User: The target is an acyl carrier protein from Bdellovibrionota, possibly one domain of a longer chain.
Target sequence: MVQEELISKINVTLSEEFELPIEKLTSEAHLVDDLGLDSLDAVDMLVHIEDELGMKLDVEKVQHARTLGDIYKLIGEVSSDSN
Starting antibody Fv, heavy and light chains: VH: QVQLVESGGGVVQPGRSLRLSCAASGFTSSNHPDHWVRQAPGKGLEWVAIISRSGDRKYYADSVKGRFTISRDNSKNTLHLQMNSLRAEDTAIYYCAREEEDEGLGIQFKMDMVWGQGTTVTVSS VL: QSVLTQPPSVSEAPRQRVTISCSGSSSNIDLLLVNWYQQFPGKAPKLLIYYDSDRPSGVSDRFSGSKSGTSASLAISGLQSEDEAYYYCAAIFRNSRLQVFGGGTKLTVL

Predicted structure:
Amino acid sequence: MVQEELISKINVTLSEEFELPIEKLTSEAHLVDDLGLDSLDAVDMLVHIEDELGMKLDVEKVQHARTLGDIYKLIGEVSSDSN
Amino acid sequence: QVQLVESGGGVVQPGRSLRLSCAASGFTSSNHPDHWVRQAPGKGLEWVAIISRSGDRKYYADSVKGRFTISRDNSKNTLHLQMNSLRAEDTAIYYCAREEEDEGLGIQFKMDMVWGQGTTVTVSS
Amino acid sequence: QSVLTQPPSVSEAPRQRVTISCSGSSSNIDLLLVNWYQQFPGKAPKLLIYYDSDRPSGVSDRFSGSKSGTSASLAISGLQSEDEAYYYCAAIFRNSRLQVFGGGTKLTVL
């Protein structure tokens, strides 16, 4: 799966699960300040992304993410390793 | 000075309802989930319910699912637990708990919680 | 039954070190984020350790946490009589969206 397809799936998942407008889902979007997520949302986000993409994310790296771009980067790393 | 104060506990018969309230004060924000945790006499802690900062996502322990409803009112800085169809096994001290201010700027799995003093619910015939 | 297993009690002499374990009950479940709470009788729990190993401001460095896969540990060094309390781990499993508590451990300082 190419990175653009991964980003698109992540954004659809986030838009549906958190009722976020798709236009707010950019690499620069701040997860807390721009998207209004909290620590329970972070756990939900982790679980939904792992289920949707069939992958296992490093929780320690997820907890340091500040922007949606940080999440995209993390997912890209895991996807590359699985190839 | 952050503080959580629970109220609404009491003695009720099985099958009855109670509504617990938790008043929060001194917090600079409510950007984190709120929790209800209970402790039955002589037993350990049990996570009962969790609600997101916006109030739109709620999760419950299997033992209370369908009977209890968590809610929050961010304008009044209050958290509630509506407990219906109460059973003897619901007898416990009920604590509310809230995340204190996050030291970071991103999403973090930080559960640095402030706890209230608890309110006692006794369900008996 | 809690899905997190702790020993019901541990005891050790003053000034010694004790370790309290916390284990997931399934071989396919990783502990995600582990907190430890201290509870004295009649009081609300108090956070000692979060994010597996971090200490809140005001918690003594005699308390330390660690995690390995499906298990976690709280270590208490330089034991003092005021450390007698119940200790609870809490964690999120990757296969569960809810936080769970361990059954609790009573620490006795002999």
Every effect on binding discussed here comes from a computed interface score, not from an experiment. Residues are numbered sequentially along each chain. The first mutant carries one substitution in CDR-H2, heavy Tyr59Phe. How does it compare with the parent?

Reply: It is predicted to be neutral, so the starting design remains the parent. Heavy Tyr59 lies against target Leu40 and Asp44 and hydrogen-bonds to Asp44. Phe59 keeps the contact with Leu40 but loses Asp44, and light Arg94 also loses a hydrogen bond to the backbone of target Leu57. The ring's contact with Leu40 may matter more here than the hydroxyl group, which is all that this substitution removes.

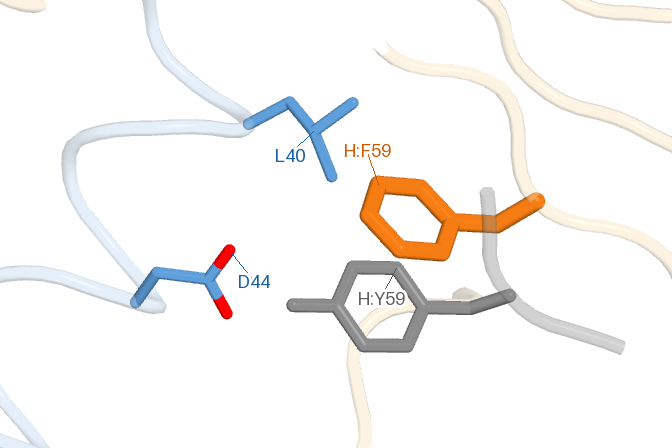
Heavy Tyr59Phe, shown with target Leu40 and Asp44; the old side chain is gray, the new one orange and the target blue. Each close-up shows one of several predicted models, with close polar atoms joined by dashes; the text counts only contacts that most of the models share.

User: The next mutant combines heavy Ser52Tyr and heavy Arg57Lys, both in CDR-H2, with light Tyr51Asp in CDR-L2. What happens to it?

Reply: Predicted affinity falls by a large margin, and the parent is unchanged. In the parent, heavy Ser52 makes only slight contact with target Asp38, Leu40 and Asp41. Heavy Arg57 does more: it lies along Phe18 and Asp44 and forms salt bridges with Asp41 and Asp44. Light Tyr51 rests on Gln63. The mutant is not placed reliably on the target, so its new contacts can't be read. Light Asp51 brings a negative charge to a target rich in acidic residues, which may contribute, but the three substitutions can't be separated.

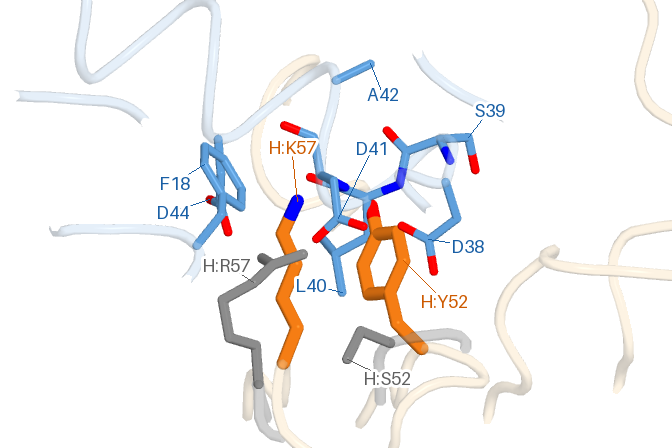
Heavy Arg57Lys and Ser52Tyr, laid onto the parent's pose, with target Phe18, Asp38, Ser39, Leu40, Asp41, Ala42 and Asp44.

User: What about three tyrosines in the heavy chain: Arg57Tyr in CDR-H2, with Glu99Tyr and Phe109Tyr in CDR-H3?

Reply: This mutant is far inferior to the parent by the score, and none of it is kept. Arg57 is the residue paired with target Asp41 and Asp44. Glu99 only grazes Ser39, while Phe109 is buried among Ala42, Val43, Leu46, Val59 and Val62. Again the model gives no dependable placement, so the new contacts are unknown. Tyrosine can't replace arginine's positive charge beside two aspartates, which is one likely cost. How much the other two substitutions add is unclear.

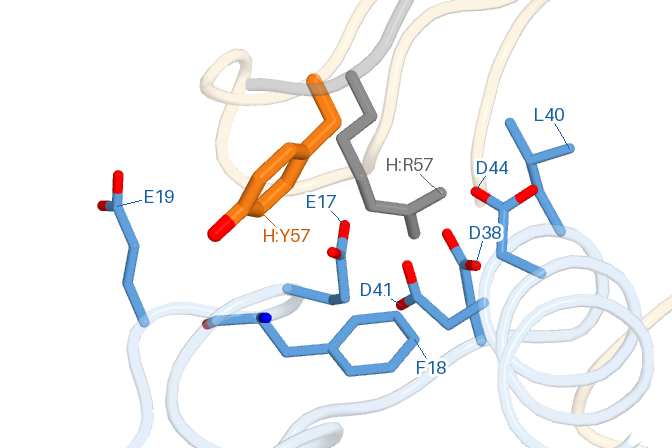
Heavy Arg57Tyr, laid onto the parent's pose, with target Glu17, Phe18, Glu19, Asp38, Leu40, Asp41 and Asp44.

User: Another heavy-chain triple has Ser52Trp and Arg57Lys in CDR-H2 and Gly106Ile in CDR-H3. Is it any different?

Reply: It is predicted to be deleterious, and the parent stays as it was. Ser52 and Gly106 are both small residues with light contacts: Ser52 near target Asp38, Leu40 and Asp41, and Gly106 near His30, Val32, Ala65 and Arg66. Arg57 holds its salt bridges to Asp41 and Asp44. The mutant has no trustworthy pose to compare. Trp52 and Ile106 are much bulkier than the residues they replace, so crowding is a reasonable suspicion, though the data can't assign the loss to any one change.

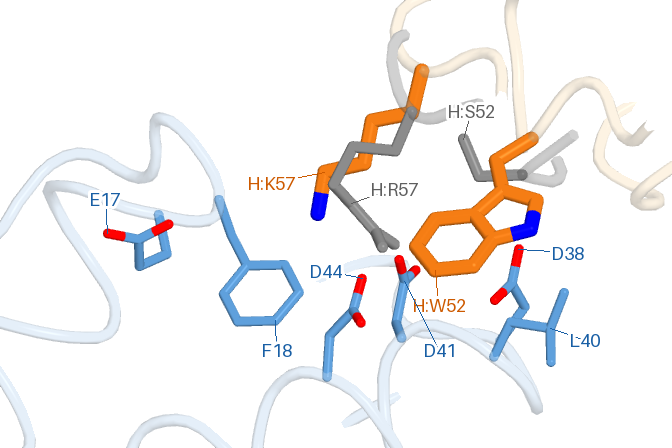
Heavy Arg57Lys and Ser52Trp, with target Glu17, Phe18, Asp38, Leu40, Asp41 and Asp44.

User: Now two substitutions in CDR-H3, heavy Ile107Leu and heavy Lys110Pro. How do they fare?

Reply: Together they are expected to enhance affinity, and both are carried into the new parent. Ile107 touches target Leu31, Leu37 and Ala42. Leu107 keeps all three, adds Asp38 and Met45, and gains a backbone-to-backbone hydrogen bond with Ala65. Lys110 has no lasting contact with the target, whereas Pro110 sits against Ser39 and Val43. The gain fits the extra nonpolar contact at both positions, but the pair was scored together, so neither substitution can claim it alone.

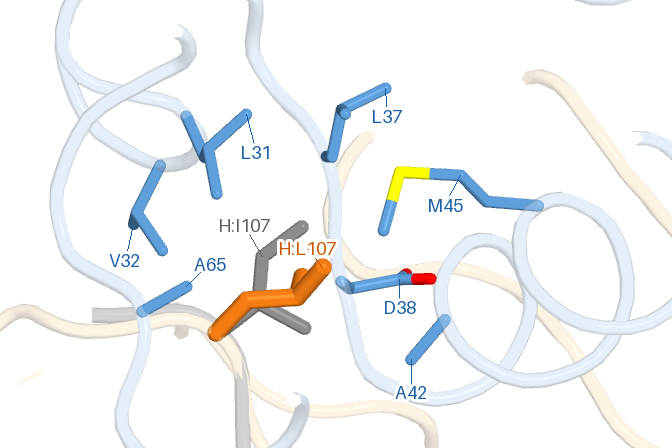
Heavy Ile107Leu, with target Leu31, Val32, Leu37, Asp38, Ala42, Met45 and Ala65.

User: Starting from that new parent, what do heavy Pro33Phe in CDR-H1 and heavy Ile50Met in CDR-H2 do?

Reply: Computed binding goes down sharply, and neither substitution is kept. In the parent, Pro33 rests on target Asp38 and Leu40, and Ile50 also meets Leu40. The mutant is not docked with any confidence, so what Phe33 and Met50 would touch is unknown. Phenylalanine is considerably larger than proline and may not fit the same space, but the two changes are not tested apart.

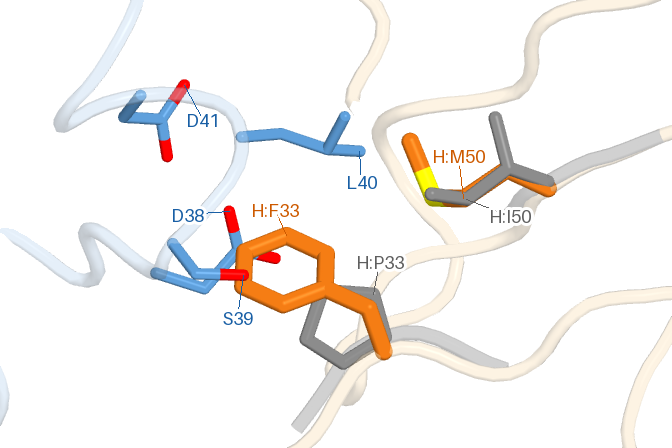
Heavy Pro33Phe and Ile50Met, laid onto the parent's pose, with target Asp38, Ser39, Leu40 and Asp41.

User: The next mutant makes two leucines polar: heavy Leu107Asp in CDR-H3 and light Leu32Gln in CDR-L1. What is the result?

Reply: It is inferior to the parent by the score, so both leucines remain. Leu107 loses its contacts with target Leu31, Leu37, Asp38, Ala42 and Met45, along with the backbone hydrogen bond to Ala65; Asp107 only brushes Gln63 and His64. Light Leu32 sits on Leu46, and Gln32 finds no steady partner. Nearby, heavy Phe109 loses Leu46 and Val59, and Pro110 loses Ser39. Small gains, heavy Arg57 on Phe18 and light Arg97 on Val47, do not make up for this. Polar side chains probably suit this largely nonpolar surface poorly.

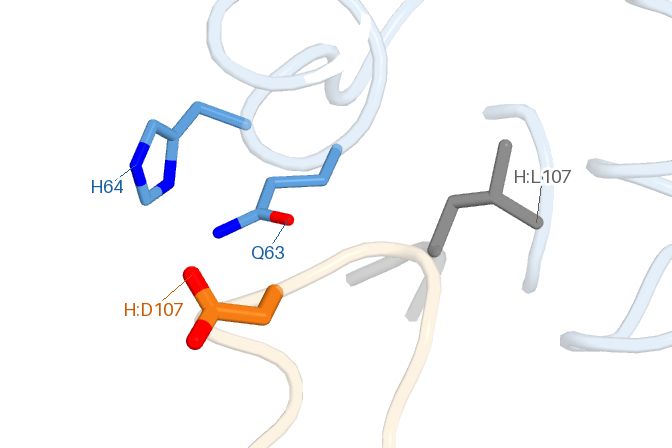
Heavy Leu107Asp, with the parent laid onto the mutant's pose, and target Gln63 and His64.

User: Heavy Leu105Gly, also in CDR-H3, is tried alone. Does removing that side chain matter?

Reply: It is predicted to be beneficial, and Gly105 joins the parent. The contacts do not explain why. In the parent, the backbone of Leu105 hydrogen-bonds to target His30; in the mutant, Gly105 merely skims His30 and Val32. What can be said is that the leucine side chain was making no notable contact of its own in that parent, so little is given up by removing it.

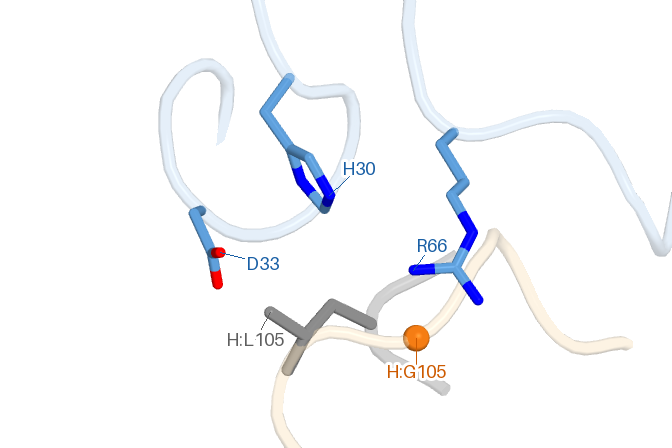
Heavy Leu105Gly, with target His30, Asp33 and Arg66.

User: Next come heavy Phe109His in CDR-H3 and light Arg97Met in CDR-L3. What do the predictions say?

Reply: Predicted affinity falls heavily, and the parent does not change. Phe109 fills a pocket formed by target Ala42, Val43, Leu46, Val59, Val62 and Gln63; His109 leaves it and has only faint contact with Ser39. Light Met97 still lies against Val43 and Asp44, but the salt bridge from Arg97 to Asp44 is gone. Heavy Pro110 loses Ser39 and Val43, and light Leu32 loses Leu46, while heavy Gln108 gains contact and a backbone hydrogen bond with Gln63. Histidine is more polar than phenylalanine, which may explain the empty pocket, though the pair leaves the shares unresolved.

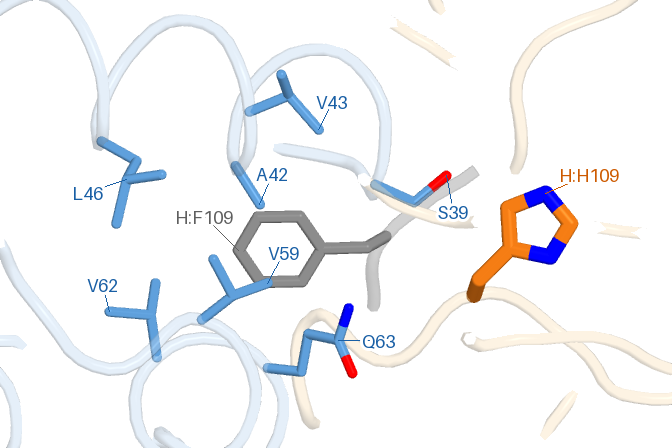
Heavy Phe109His, with target Ser39, Ala42, Val43, Leu46, Val59, Val62 and Gln63.

User: Heavy Phe109Met tests the same position by itself, with a nonpolar side chain. Is that enough?

Reply: No, the substitution is expected to reduce affinity, and Phe109 stays. Met109 remains in the pocket, touching target Ala42, Val43, Val59 and Gln63, but it gives up Leu46 and Val62. A new hydrogen bond from light Tyr51 to Gln63 does not rescue the score. Since methionine is also nonpolar, the loss suggests that the pocket favors the broad aromatic ring, not just any greasy side chain.

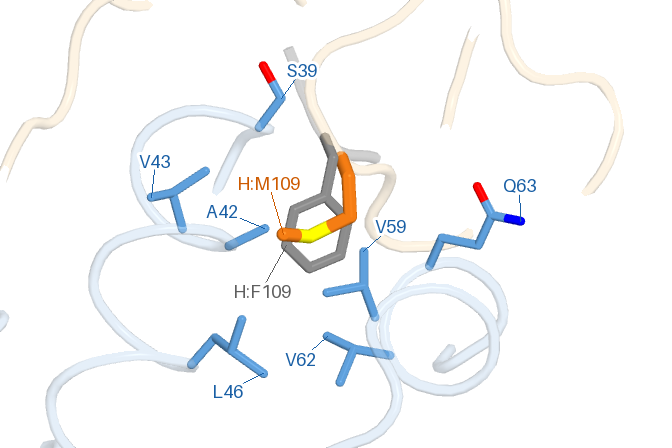
Heavy Phe109Met, with target Ser39, Ala42, Val43, Leu46, Val59, Val62 and Gln63.

User: In CDR-L3, light Arg94Asp reverses a charge. How does that mutant score?

Reply: It is predicted to be strongly deleterious, and Arg94 is retained. Arg94 forms a salt bridge with target Glu50 and lies along Lys56, despite the like charge there. Asp94 pairs with Lys56 instead, but gives up the attraction to Glu50. Light Leu33 gains Val59 while Leu32 loses Leu46. A negative side chain near Glu50 is likely to be repelled, and the new salt bridge evidently does not compensate.

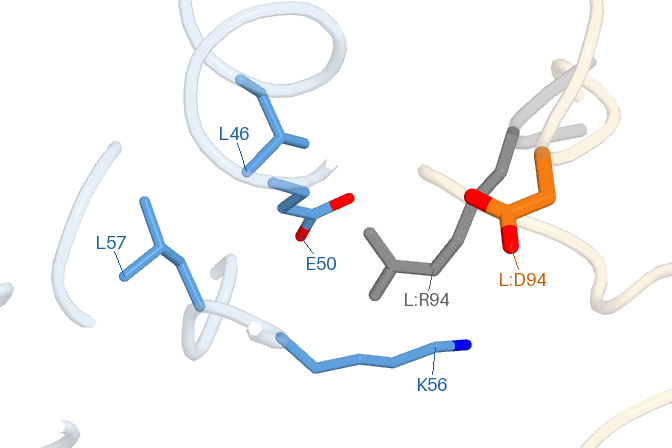
Light Arg94Asp, with target Leu46, Glu50, Lys56 and Leu57.

User: Three substitutions come next: heavy Gly104Glu and heavy Gln108Thr in CDR-H3, and light Asp52Asn in CDR-L2. What is their combined effect?

Reply: Computed binding goes up, and all three enter the new parent. Glu104 keeps the backbone hydrogen bond to target Arg66 and adds a salt bridge with it. Light Asp52 sits near Glu60, a like charge; Asn52 hydrogen-bonds to Glu60 instead. Thr108, like Gln108, has only marginal contact with Ser39 and Ala42. Elsewhere, heavy Asp102 and the backbone of Leu107 gain hydrogen bonds with His64, and light Leu33 gains Val59, while Leu107 loses Leu37. Better charge matching at Arg66 and Glu60 is a sensible reading, but the three are not scored separately.

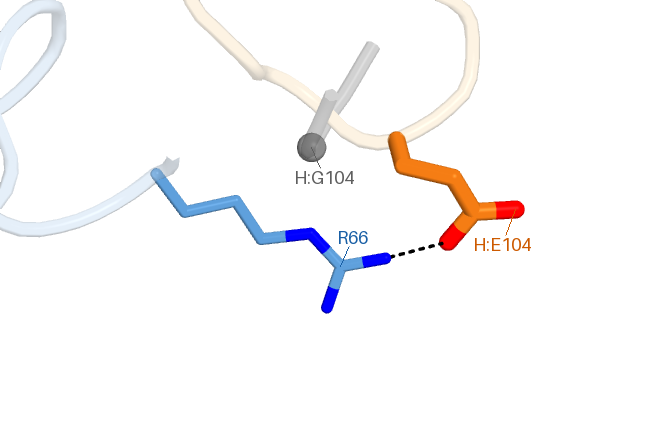
Heavy Gly104Glu, with the parent laid onto the mutant's pose, and target Arg66.

User: From that parent, the next mutant has heavy Gly106Arg in CDR-H3, light Leu33Phe in CDR-L1 and light Asn95Tyr in CDR-L3. Where does it land?

Reply: It lands far below the parent by the score, so none of the three is adopted. Arg106 now lies against target His64 and Arg66, where Gly106 had only loose contacts. Light Phe33 still meets Val59, as Leu33 did, and position 95 has no steady contact before or after. Meanwhile heavy Asp102 and the backbone of Leu107 lose their hydrogen bonds to His64, and Pro110 loses Val43. Placing a positive arginine beside Arg66 is probably unfavorable, though the light-chain changes may also contribute.

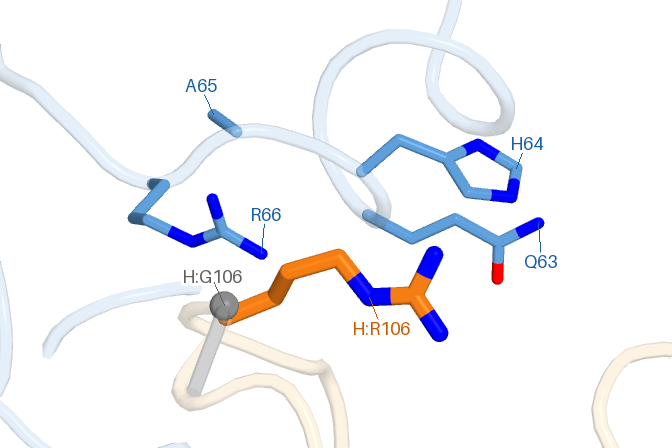
Heavy Gly106Arg, with target Gln63, His64, Ala65 and Arg66.

User: Heavy Glu99Asp in CDR-H3 keeps the charge and shortens the side chain. Does the score notice?

Reply: Yes, predicted affinity falls, and Glu99 remains in the parent. Asp99 still hydrogen-bonds to target Ser39, and heavy Tyr59 even gains a hydrogen bond to Asp44. Against that, heavy Pro33 loses its contact with Leu40. The shorter acid may pull the loop slightly out of place, but the contacts explain the drop only in part.

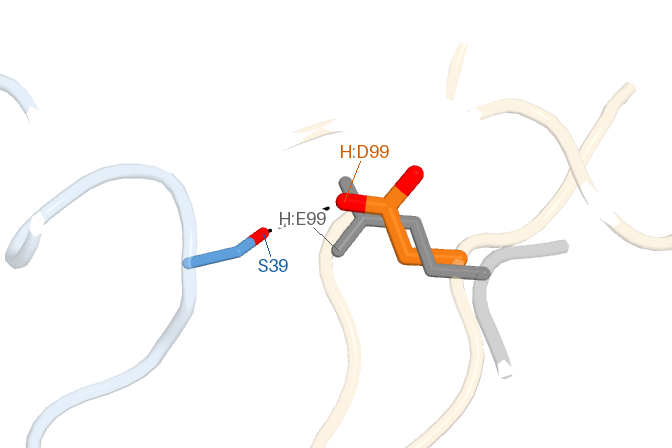
Heavy Glu99Asp, with target Ser39.

User: What about heavy Ile50Tyr in CDR-H2 with heavy Leu107Arg in CDR-H3?

Reply: This mutant is predicted to be deleterious, and the parent holds. Tyr50 keeps target Leu40 and adds hydrogen bonds to the backbone of Ser39 and Leu40. Arg107 gains a salt bridge with Glu60 and touches Gln63 and His64, but loses Leu31, Ala42 and the backbone hydrogen bonds with His64 and Ala65. The whole pose shifts: heavy Ser52 gains Asp38, heavy Arg53 trades some loop contacts for others, including a salt bridge with Asp38, and Pro33 loses Leu40. Replacing a nonpolar side chain with a charged one at position 107 probably costs more than the new salt bridge returns, although Tyr50 can't be ruled out as a cause.

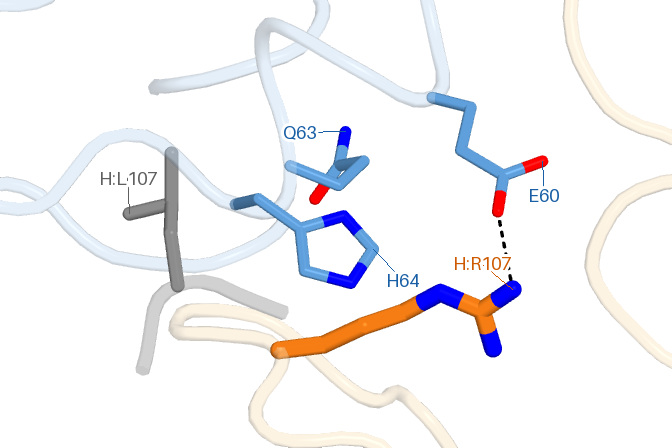
Heavy Leu107Arg, with the parent laid onto the mutant's pose, and target Glu60, Gln63 and His64.

User: One mutant changes only the light chain: Leu33Phe in CDR-L1, with Asn95Tyr and Arg97His in CDR-L3. How does it do?

Reply: It is inferior to the parent by the score, and the parent stands. Phe33 keeps target Val59. Tyr95 now reaches Val47 and hydrogen-bonds to Asp51. His97 touches Leu40 and hydrogen-bonds to Asp44, but Arg97's salt bridge with Asp44 is lost. Heavy Leu107 gains Val32, Leu37 and Asp38, while light Leu32 loses Val59, Asn52 loses its hydrogen bond to Glu60 and Arg94 loses Lys56. Weaker charge pairing at Asp44 is a plausible cause, but the three changes remain entangled.

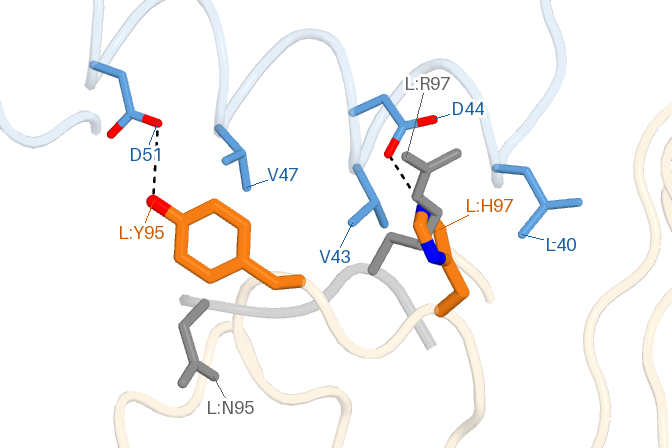
Light Arg97His and Asn95Tyr, with target Leu40, Val43, Asp44, Val47 and Asp51.

User: Which design is the best overall, then, and what does this target want from a binder?

Reply: The best is the parent that combines heavy Ile107Leu, Lys110Pro, Leu105Gly, Gly104Glu and Gln108Thr with light Asp52Asn. It is predicted to be far superior to the starting design.
Final heavy and light chains: VH: QVQLVESGGGVVQPGRSLRLSCAASGFTSSNHPDHWVRQAPGKGLEWVAIISRSGDRKYYADSVKGRFTISRDNSKNTLHLQMNSLRAEDTAIYYCAREEEDEEGGLTFPMDMVWGQGTTVTVSS VL: QSVLTQPPSVSEAPRQRVTISCSGSSSNIDLLLVNWYQQFPGKAPKLLIYYNSDRPSGVSDRFSGSKSGTSASLAISGLQSEDEAYYYCAAIFRNSRLQVFGGGTKLTVL

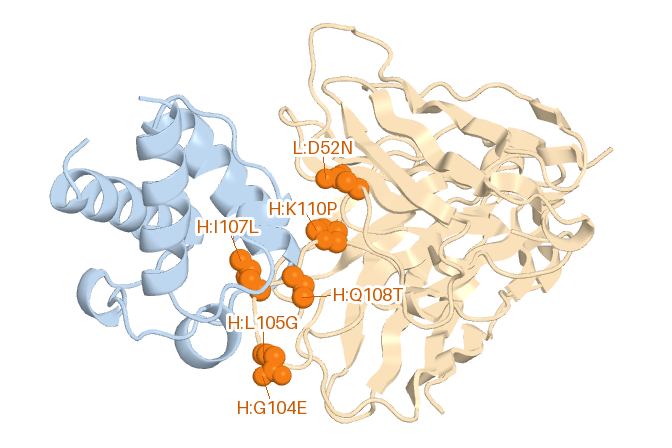
The whole final complex, with the target pale blue, the binder pale orange and the side chains that differ from the start as orange spheres.

User: And the general lessons?

Reply: The predictions favor a nonpolar center with matched charges around it. Heavy Phe109 is the clearest anchor: its pocket of Ala42, Val43, Leu46, Val59 and Val62 favors an aromatic, nonpolar ring, and methionine alone is already worse. Heavy 107 favors leucine against Leu31 and Ala42; both mutants with a charged residue there score worse, though each carries a second change. Heavy Pro110, light Leu32 and light Leu33 add further nonpolar contact.

Around that center, the target's acids call for positive side chains. Light Arg94, facing Glu50, should not become an acid, a result that stands on its own. Heavy Arg57, at Asp41 and Asp44, and light Arg97, at Asp44, look worth keeping, but they were only changed alongside other residues. At Arg66 the charge reverses, which suits heavy Glu104, and light Asn52 suits Glu60 better than a like-charged aspartate would, again with doubt because those changes came together.

Heavy Glu99 is best left at its full length, while heavy Tyr59 tolerates phenylalanine. Glycine is favored at heavy 105, for reasons the contacts don't show. Bulk at heavy 33, 52 and 106 appears only in mutants that score worse, so it is best avoided there until each change is tested alone.